Interviewer: The target is a DRBM domain-containing protein from Neoptera: MLQSAVLKVQTFNYVQFLQEIASEQQFEVTYVDIEEKTITGKCQCLVQLSTLPVAVCHGQGGTSKEAQTEAALHALEYLKIMTRK

The starting nanobody, numbered sequentially along its chain, is: DVQLQESGGGLVQAGGSLRLSCAASGSISSFFMTGWWRQAPGKEREFVARILFTGMTKLADSVKGRFTISIDSAENTLALQMNRLKPEDTAVYYCFAIGRGEYWGQGTQVTVSS

The predicted pose of the binder on its target:
């Protein structure tokens, strides 16, 4: 009955997922790259949600794309808290 | 780390029902998304259903009206109620969860005989 085969873990696209939530909840998502690197040389990104009130979340990473992804992850964590009952 | 454990698979005759459950080592409601994928022999993995932290659900067209996805807060489990099963529903069913990472169960076999 049990199957021993293991499915390969696939990388989840947090940026795309945040956009899907935004479309359903009718708010806008705007990413802003920060020109300055962190003290350890990492890229930085902000994401703004046009919610009420407006939310801004920060991300960093070795590439601009990684920084954007972390910003999206932080935005999702914020939204989860704000929708908790 | 997060671990997912499926249960409820088995052999059932066409037209029958099964209820799959997925337990997590942490709170099942702590994820952004939880759901089910399946894989039949010789086929690509297929999306079945998912439920978001908002409570919104999505099911694949092939199972709409027959399957229901839900979270049972009291039991701390994700459930897939499968009704009016068909032989083409035969597959290994995998629980998945998305939070700070992606987590998958080992799968449970569902076999629907004609």
């Amino acid at each position: 009955m049990l199957q021993s085969a293991v499915l390969k873990v696939q990388t989840f696209n947090y940026v795309q997922f945040l956009q899907e939530i935004a479309s359903e909840q009718q708010f806008e998502v705007t990413y802003v790259d920060i020109e300055e690197k962190t003290i350890t040389g990492k890229c930085q990104c902000l994401v703004q949600l046009s919610t009420l009130p407006v939310a801004v979340c920060h991300g960093q990473g070795g590439t601009s794309k990684e920084a954007q992804t972390e910003a999206a992850l932080h935005a999702l964590e914020y939204l989860k808290i704000m929708t908790r009952k | 780390d997060v671990q997912l454990q499926e249960s409820g698979g088995g052999l059932v005759q066409a037209g029958g029902s099964l209820r799959l459950s997925c337990a997590a080592s942490g709170s099942i409601s702590s994820f952004f998304m939880t759901g089910w994928w399946r894989q039949a022999p010789g086929k690509e993995r297929e999306f079945v259903a998912r439920i978001l932290f908002t409570g919104m659900t999505k099911l694949a067209d092939s199972v709409k009206g027959r399957f229901t996805i839900s979270i049972d807060s009291a039991e701390n489990t994700l459930a897939l109620q499968m009704n009016r099963l068909k032989p083409e529903d035969t597959a290994v069913y995998y629980c998945f969860a998305i939070g700070r990472g992606e987590y998958w169960g080992q799968g449970t076999q569902v076999t629907v005989s004609s």

All structures and binding effects here are computed, and none has been checked by experiment.

What happens with binder mutation F53L, in CDR2, where the phenylalanine rests against target L79, K80 and T83?

Designer: It is predicted to diminish binding sharply. No reliable bound arrangement emerges, so I can only infer that leucine cannot replace the broad aromatic ring.

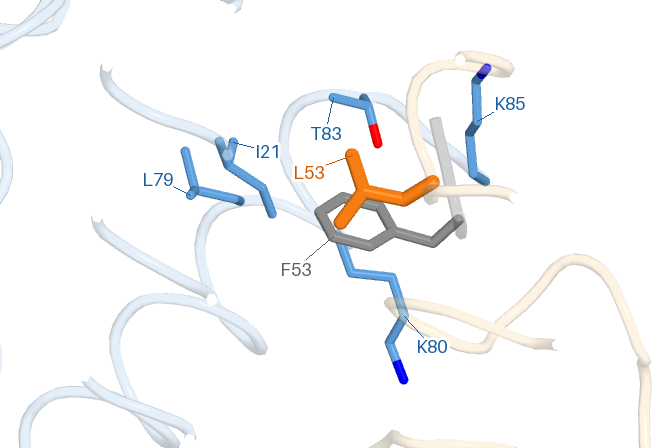
Binder mutation F53L near target L79, K80 and T83, with the old side chain gray, the new one orange and target residues blue. Each close-up shows one of several predicted models, with close polar atoms joined by dashes; some don't hold up in repeat predictions, and the text doesn't count them.

Interviewer: Binder M56, also in CDR2, lies against target E24. What about M56H?

Designer: It is predicted to be neutral. Histidine keeps that contact and adds a hydrogen bond to E24, for no apparent benefit. The parent sequence, meaning the best design so far, stays unchanged.

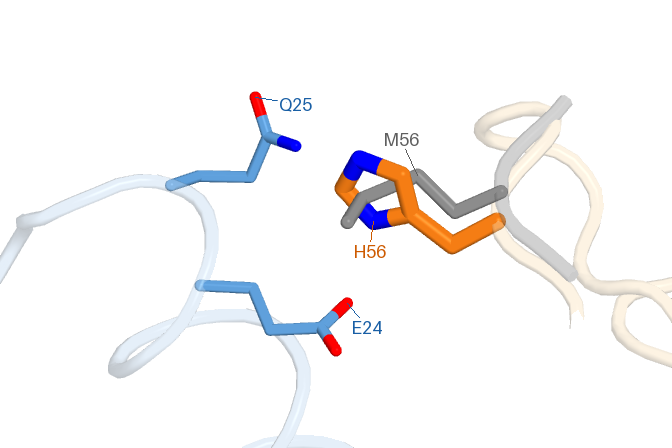
Binder mutation M56H beside target E24 and Q25.

Interviewer: And F31W with I98T? Binder F31, in CDR1, grazes target K80, while I98, in CDR3, leans on target F12.

Designer: The pair is predicted to be strongly deleterious, and the binder has no dependable placement. Polar threonine may suit F12 poorly, or tryptophan may be too bulky, but this variant cannot separate them.

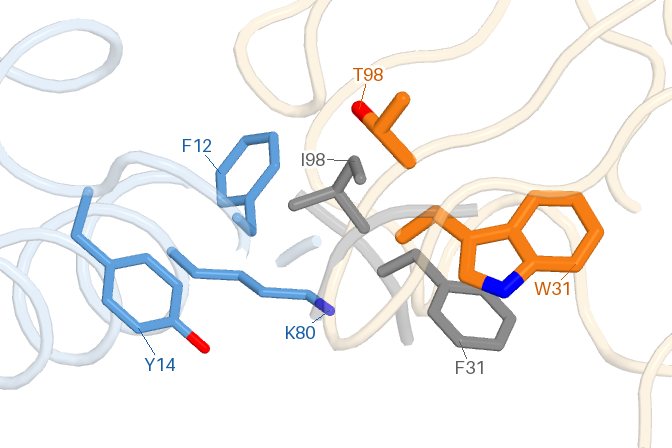
Binder mutations I98T and F31W with target F12, Y14 and K80.

Interviewer: Binder L52, in CDR2, touches target F17. How does L52A fare?

Designer: It is predicted to boost binding and joins the parent sequence. Alanine still reaches F17, while binder R50 gains a salt bridge to target E20 and binder R100 meets target L73. A smaller side chain probably lets the surrounding loops settle closer.

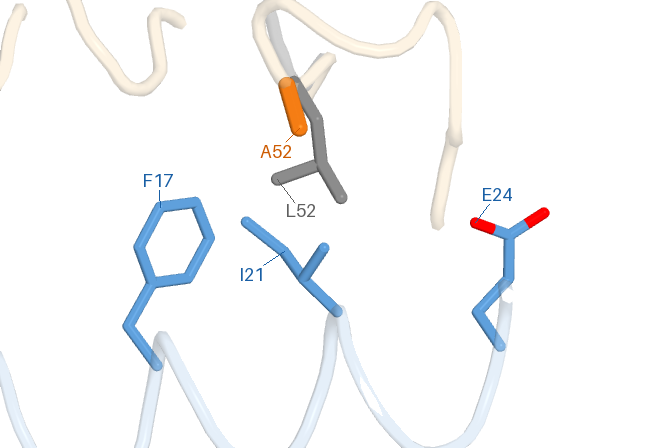
Binder mutation L52A facing target F17, I21 and E24.

Interviewer: Nearby, binder T54 only brushes target I21, E24 and Q25. What does T54W do?

Designer: The variant ranks far lower, with no trustworthy model of the complex. There may be too little room for an indole ring against this target helix.

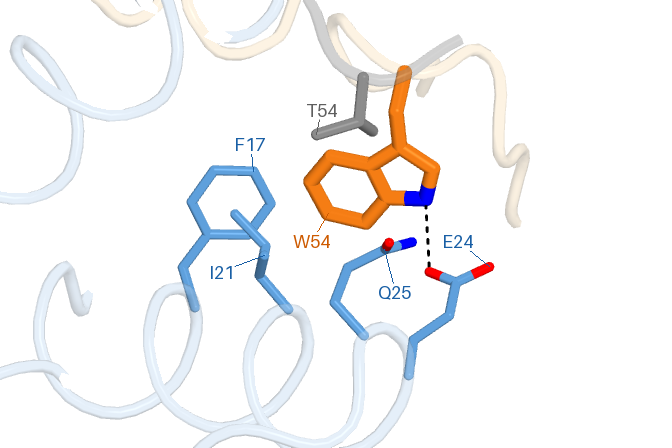
Binder mutation T54W near target I21, E24 and Q25.

Interviewer: Binder F53 now contacts target I21, L79 and K80. What about F53M?

Designer: It is predicted to be harmful. Methionine keeps target L79 and K80 and picks up L76, but loses I21. The ring seems better at spanning the two helices that carry these residues.

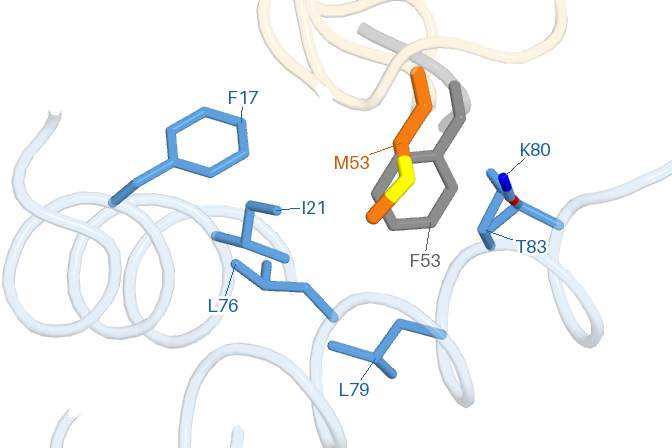
Binder mutation F53M among target I21, L76, L79 and K80.

Interviewer: In CDR1, binder F32 nestles among target Y14, F17, L76, E77 and K80. What follows from F32T?

Designer: The modelled interface deteriorates badly. Threonine only skims F17, L76 and K80, and the binder shifts. New contacts form elsewhere, but binder F53 leaves target I21, and binder G99 loses its backbone hydrogen bond to target Y14. Threonine is probably too small and polar for this hollow.

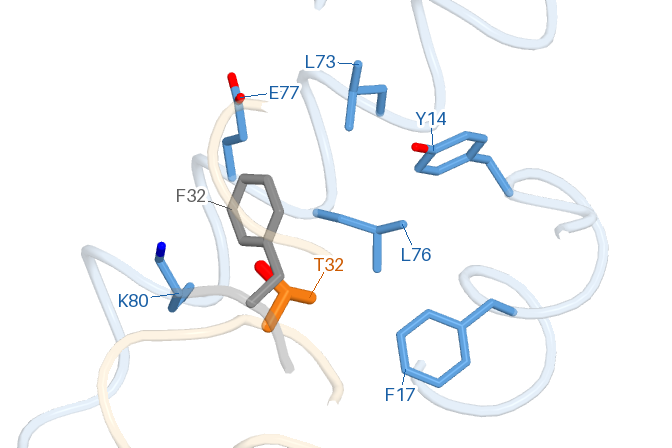
Binder mutation F32T with target Y14, F17, L76 and K80.

Interviewer: And F32G, removing that same side chain altogether?

Designer: It is predicted to diminish binding greatly, and no convincing arrangement remains. Glycine presumably leaves the hydrophobic hollow empty and may loosen the loop.

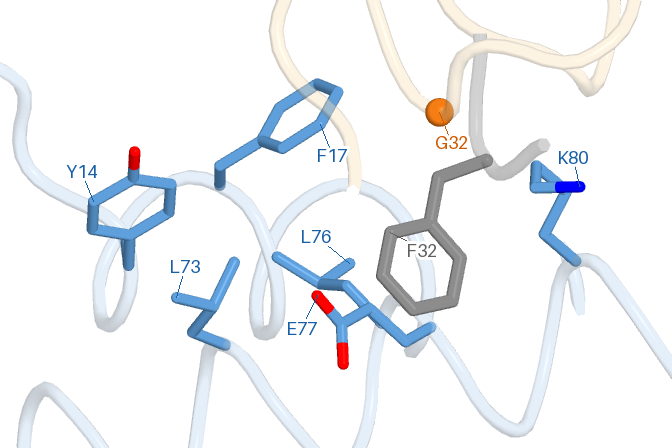
Binder mutation F32G with target Y14, F17, L76 and K80.

Interviewer: Binder G101, in CDR3, has a glancing contact with target Y14. How about G101D?

Designer: It is predicted to be harmless but is not carried forward. Aspartate also just grazes Y14, and its charge finds no evident partner on the target.

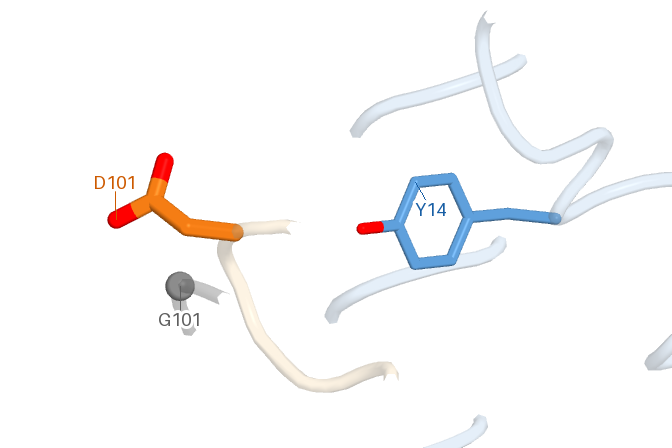
Binder mutation G101D beside target Y14.

Interviewer: What does F32L do, replacing the binder ring amid target Y14, F17, L76, E77 and K80?

Designer: It is predicted to be beneficial and enters the parent sequence. Leucine holds only L76 and K80, and binder R100 loses target L73, so the contacts don't explain the gain. Given threonine and glycine, I infer that the site needs hydrophobic bulk, though not necessarily a ring.

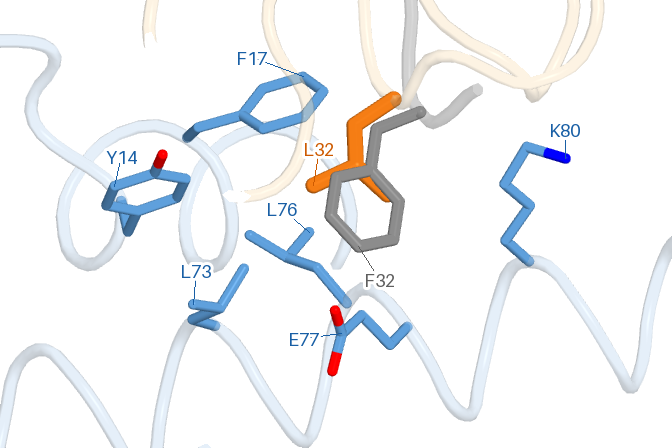
Binder mutation F32L with target Y14, F17, L76 and K80.

Interviewer: What about M56G with I98V? Binder M56 lies on target E24, and binder I98 now touches target F12 and Y14.

Designer: The modelled interface improves, and both mutations are kept. Valine retains both aromatic partners, glycine hardly reaches E24, and binder T54 gains a hydrogen bond to that glutamate. Removing methionine may give T54 access, but neither mutation can be credited alone.

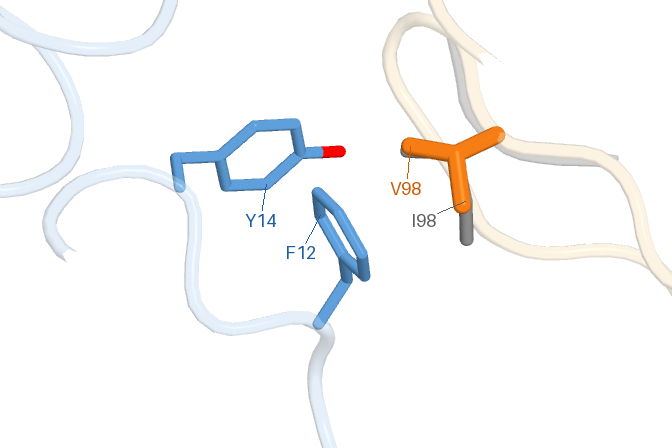
Binder mutation I98V against target F12 and Y14.

Interviewer: Binder F53 currently sits against target I21, L76, L79 and K80. How does F53I compare?

Designer: It ranks much lower. Isoleucine keeps all but I21 and gains a backbone hydrogen bond to target T83, while binder T54 loses its hold on target I21 and E24. As with methionine, an aliphatic chain apparently fails to bridge the helices.

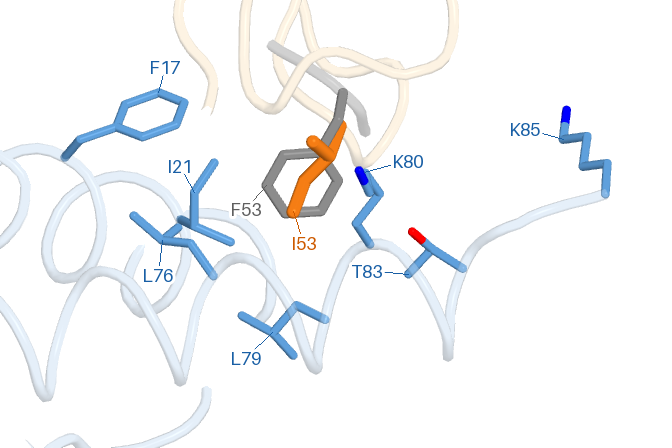
Binder mutation F53I among target I21, L76, L79, K80 and T83.

Interviewer: In CDR3, binder E102 contacts target loop residues T11 and F12 and hydrogen-bonds to the F12 backbone. And E102D?

Designer: It is predicted to be neutral, so glutamate stays. The shorter aspartate gives up T11 but preserves the F12 contact and hydrogen bond, which may be what matters.

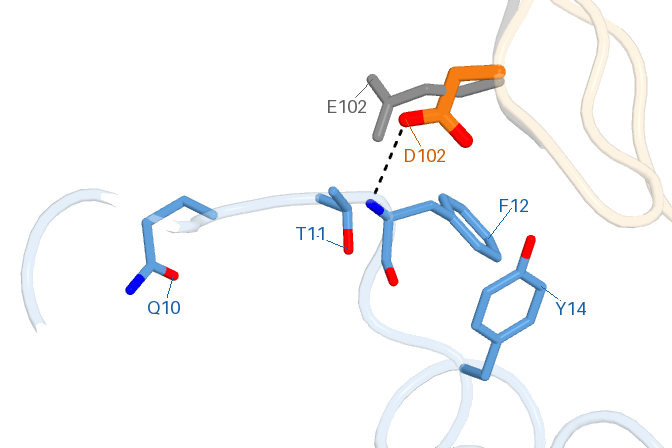
Binder mutation E102D beside target T11 and F12.

Interviewer: What about F31W with F96H? Binder F31 skims target K80, and binder F96, in CDR3, has no consistent target contact.

Designer: The variant ranks about level with the parent sequence, and neither mutation is kept. Histidine meets target F12, while tryptophan still only skims K80. Tolerance of tryptophan here hints that I98T caused the earlier pair's decline, although the backgrounds differ.

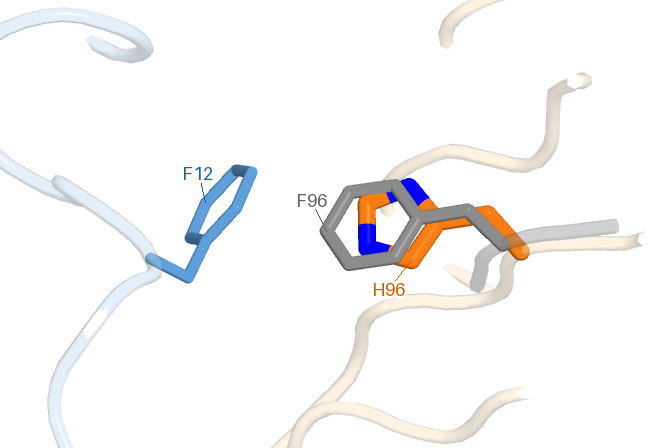
Binder mutation F96H beside target F12.

Interviewer: Binder A52 rests on target F17. What does A52S change?

Designer: It is predicted to be harmless, and alanine remains. Serine maintains the F17 contact, suggesting that a hydroxyl is acceptable on a small side chain.

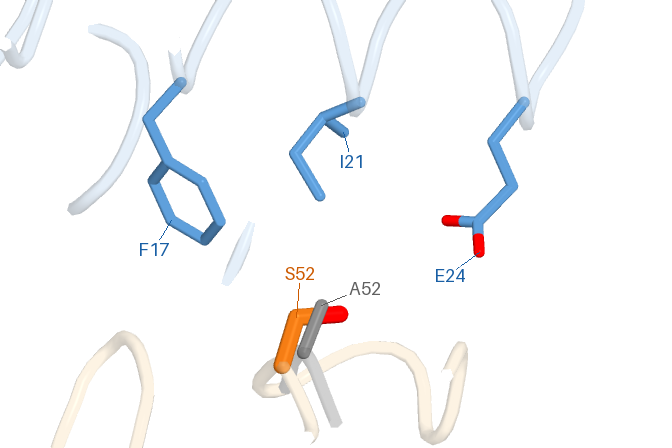
Binder mutation A52S facing target F17, I21 and E24.

Interviewer: And A52L, restoring the binder's original leucine against target F17?

Designer: It is predicted to be very harmful. Leucine touches F17, but the salt bridge from binder R50 to target E20 disappears. Binder L32 also loses its current contact with target Y14, and binder F53 leaves target L76. This supports the idea that bulk here props the surfaces apart.

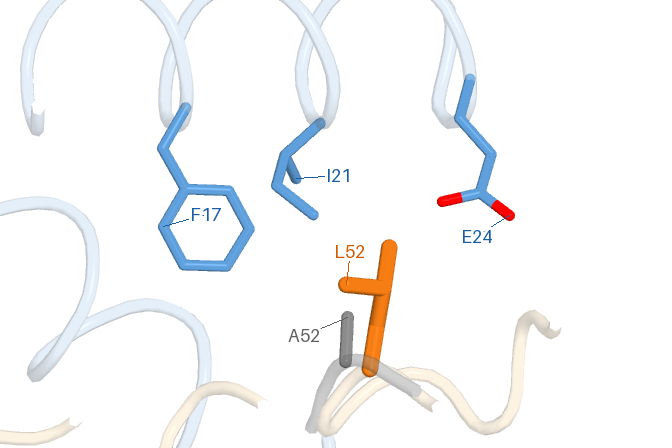
Binder mutation A52L facing target F17, I21 and E24.

Interviewer: Binder G101 still brushes target Y14. How does G101N fare?

Designer: It is predicted to be helpful and is carried forward. Asparagine scarcely touches Y14, while target E24 trades its hydrogen bond with binder T54 for a salt bridge with binder R50. The neutral E102D variant shows the same exchange, so the contacts leave this gain unexplained.

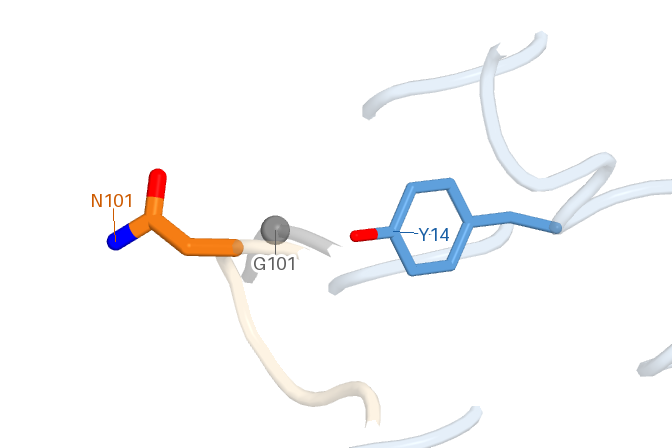
Binder mutation G101N beside target Y14.

Interviewer: Which design ranks highest overall?

Designer: The one carrying F32L, L52A, M56G, I98V and G101N. It ranks far higher than the start, and its interface is predicted with confidence.

Its sequence is: DVQLQESGGGLVQAGGSLRLSCAASGSISSFLMTGWWRQAPGKEREFVARIAFTGGTKLADSVKGRFTISIDSAENTLALQMNRLKPEDTAVYYCFAVGRNEYWGQGTQVTVSS

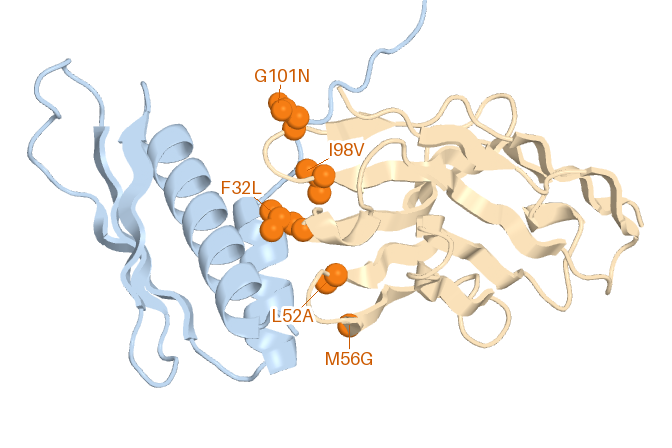
The whole final complex, with the target pale blue, the binder pale orange and side chains that differ from the start as orange spheres.

Interviewer: What does this target want from a binder?

Designer: The predictions favor hydrophobic side chains of the right size against its helices. Binder position 53 does best with phenylalanine, reaching from target I21 to L76, L79 and K80. Position 32 suits leucine, against target Y14, L76 and K80, and position 52 needs something small, alanine or serine, over target F17. Binder M33, F96 and V98 cover target F12 in the adjoining loop.

Polar contacts surround that core in the model. Binder R50 forms salt bridges with target E20 and E24, binder K58 with target E20, and binder R100 with target E77, though none of these is tested by mutation. Backbone hydrogen bonds link binder G99 and R100 to target Y14, and binder S29 to target K80. Either acidic residue at binder position 102 can engage the target F12 backbone.

On the binder, the predictions argue against leucine, isoleucine or methionine at 53, threonine or glycine at 32, and bulk such as leucine at 52 or tryptophan at 54.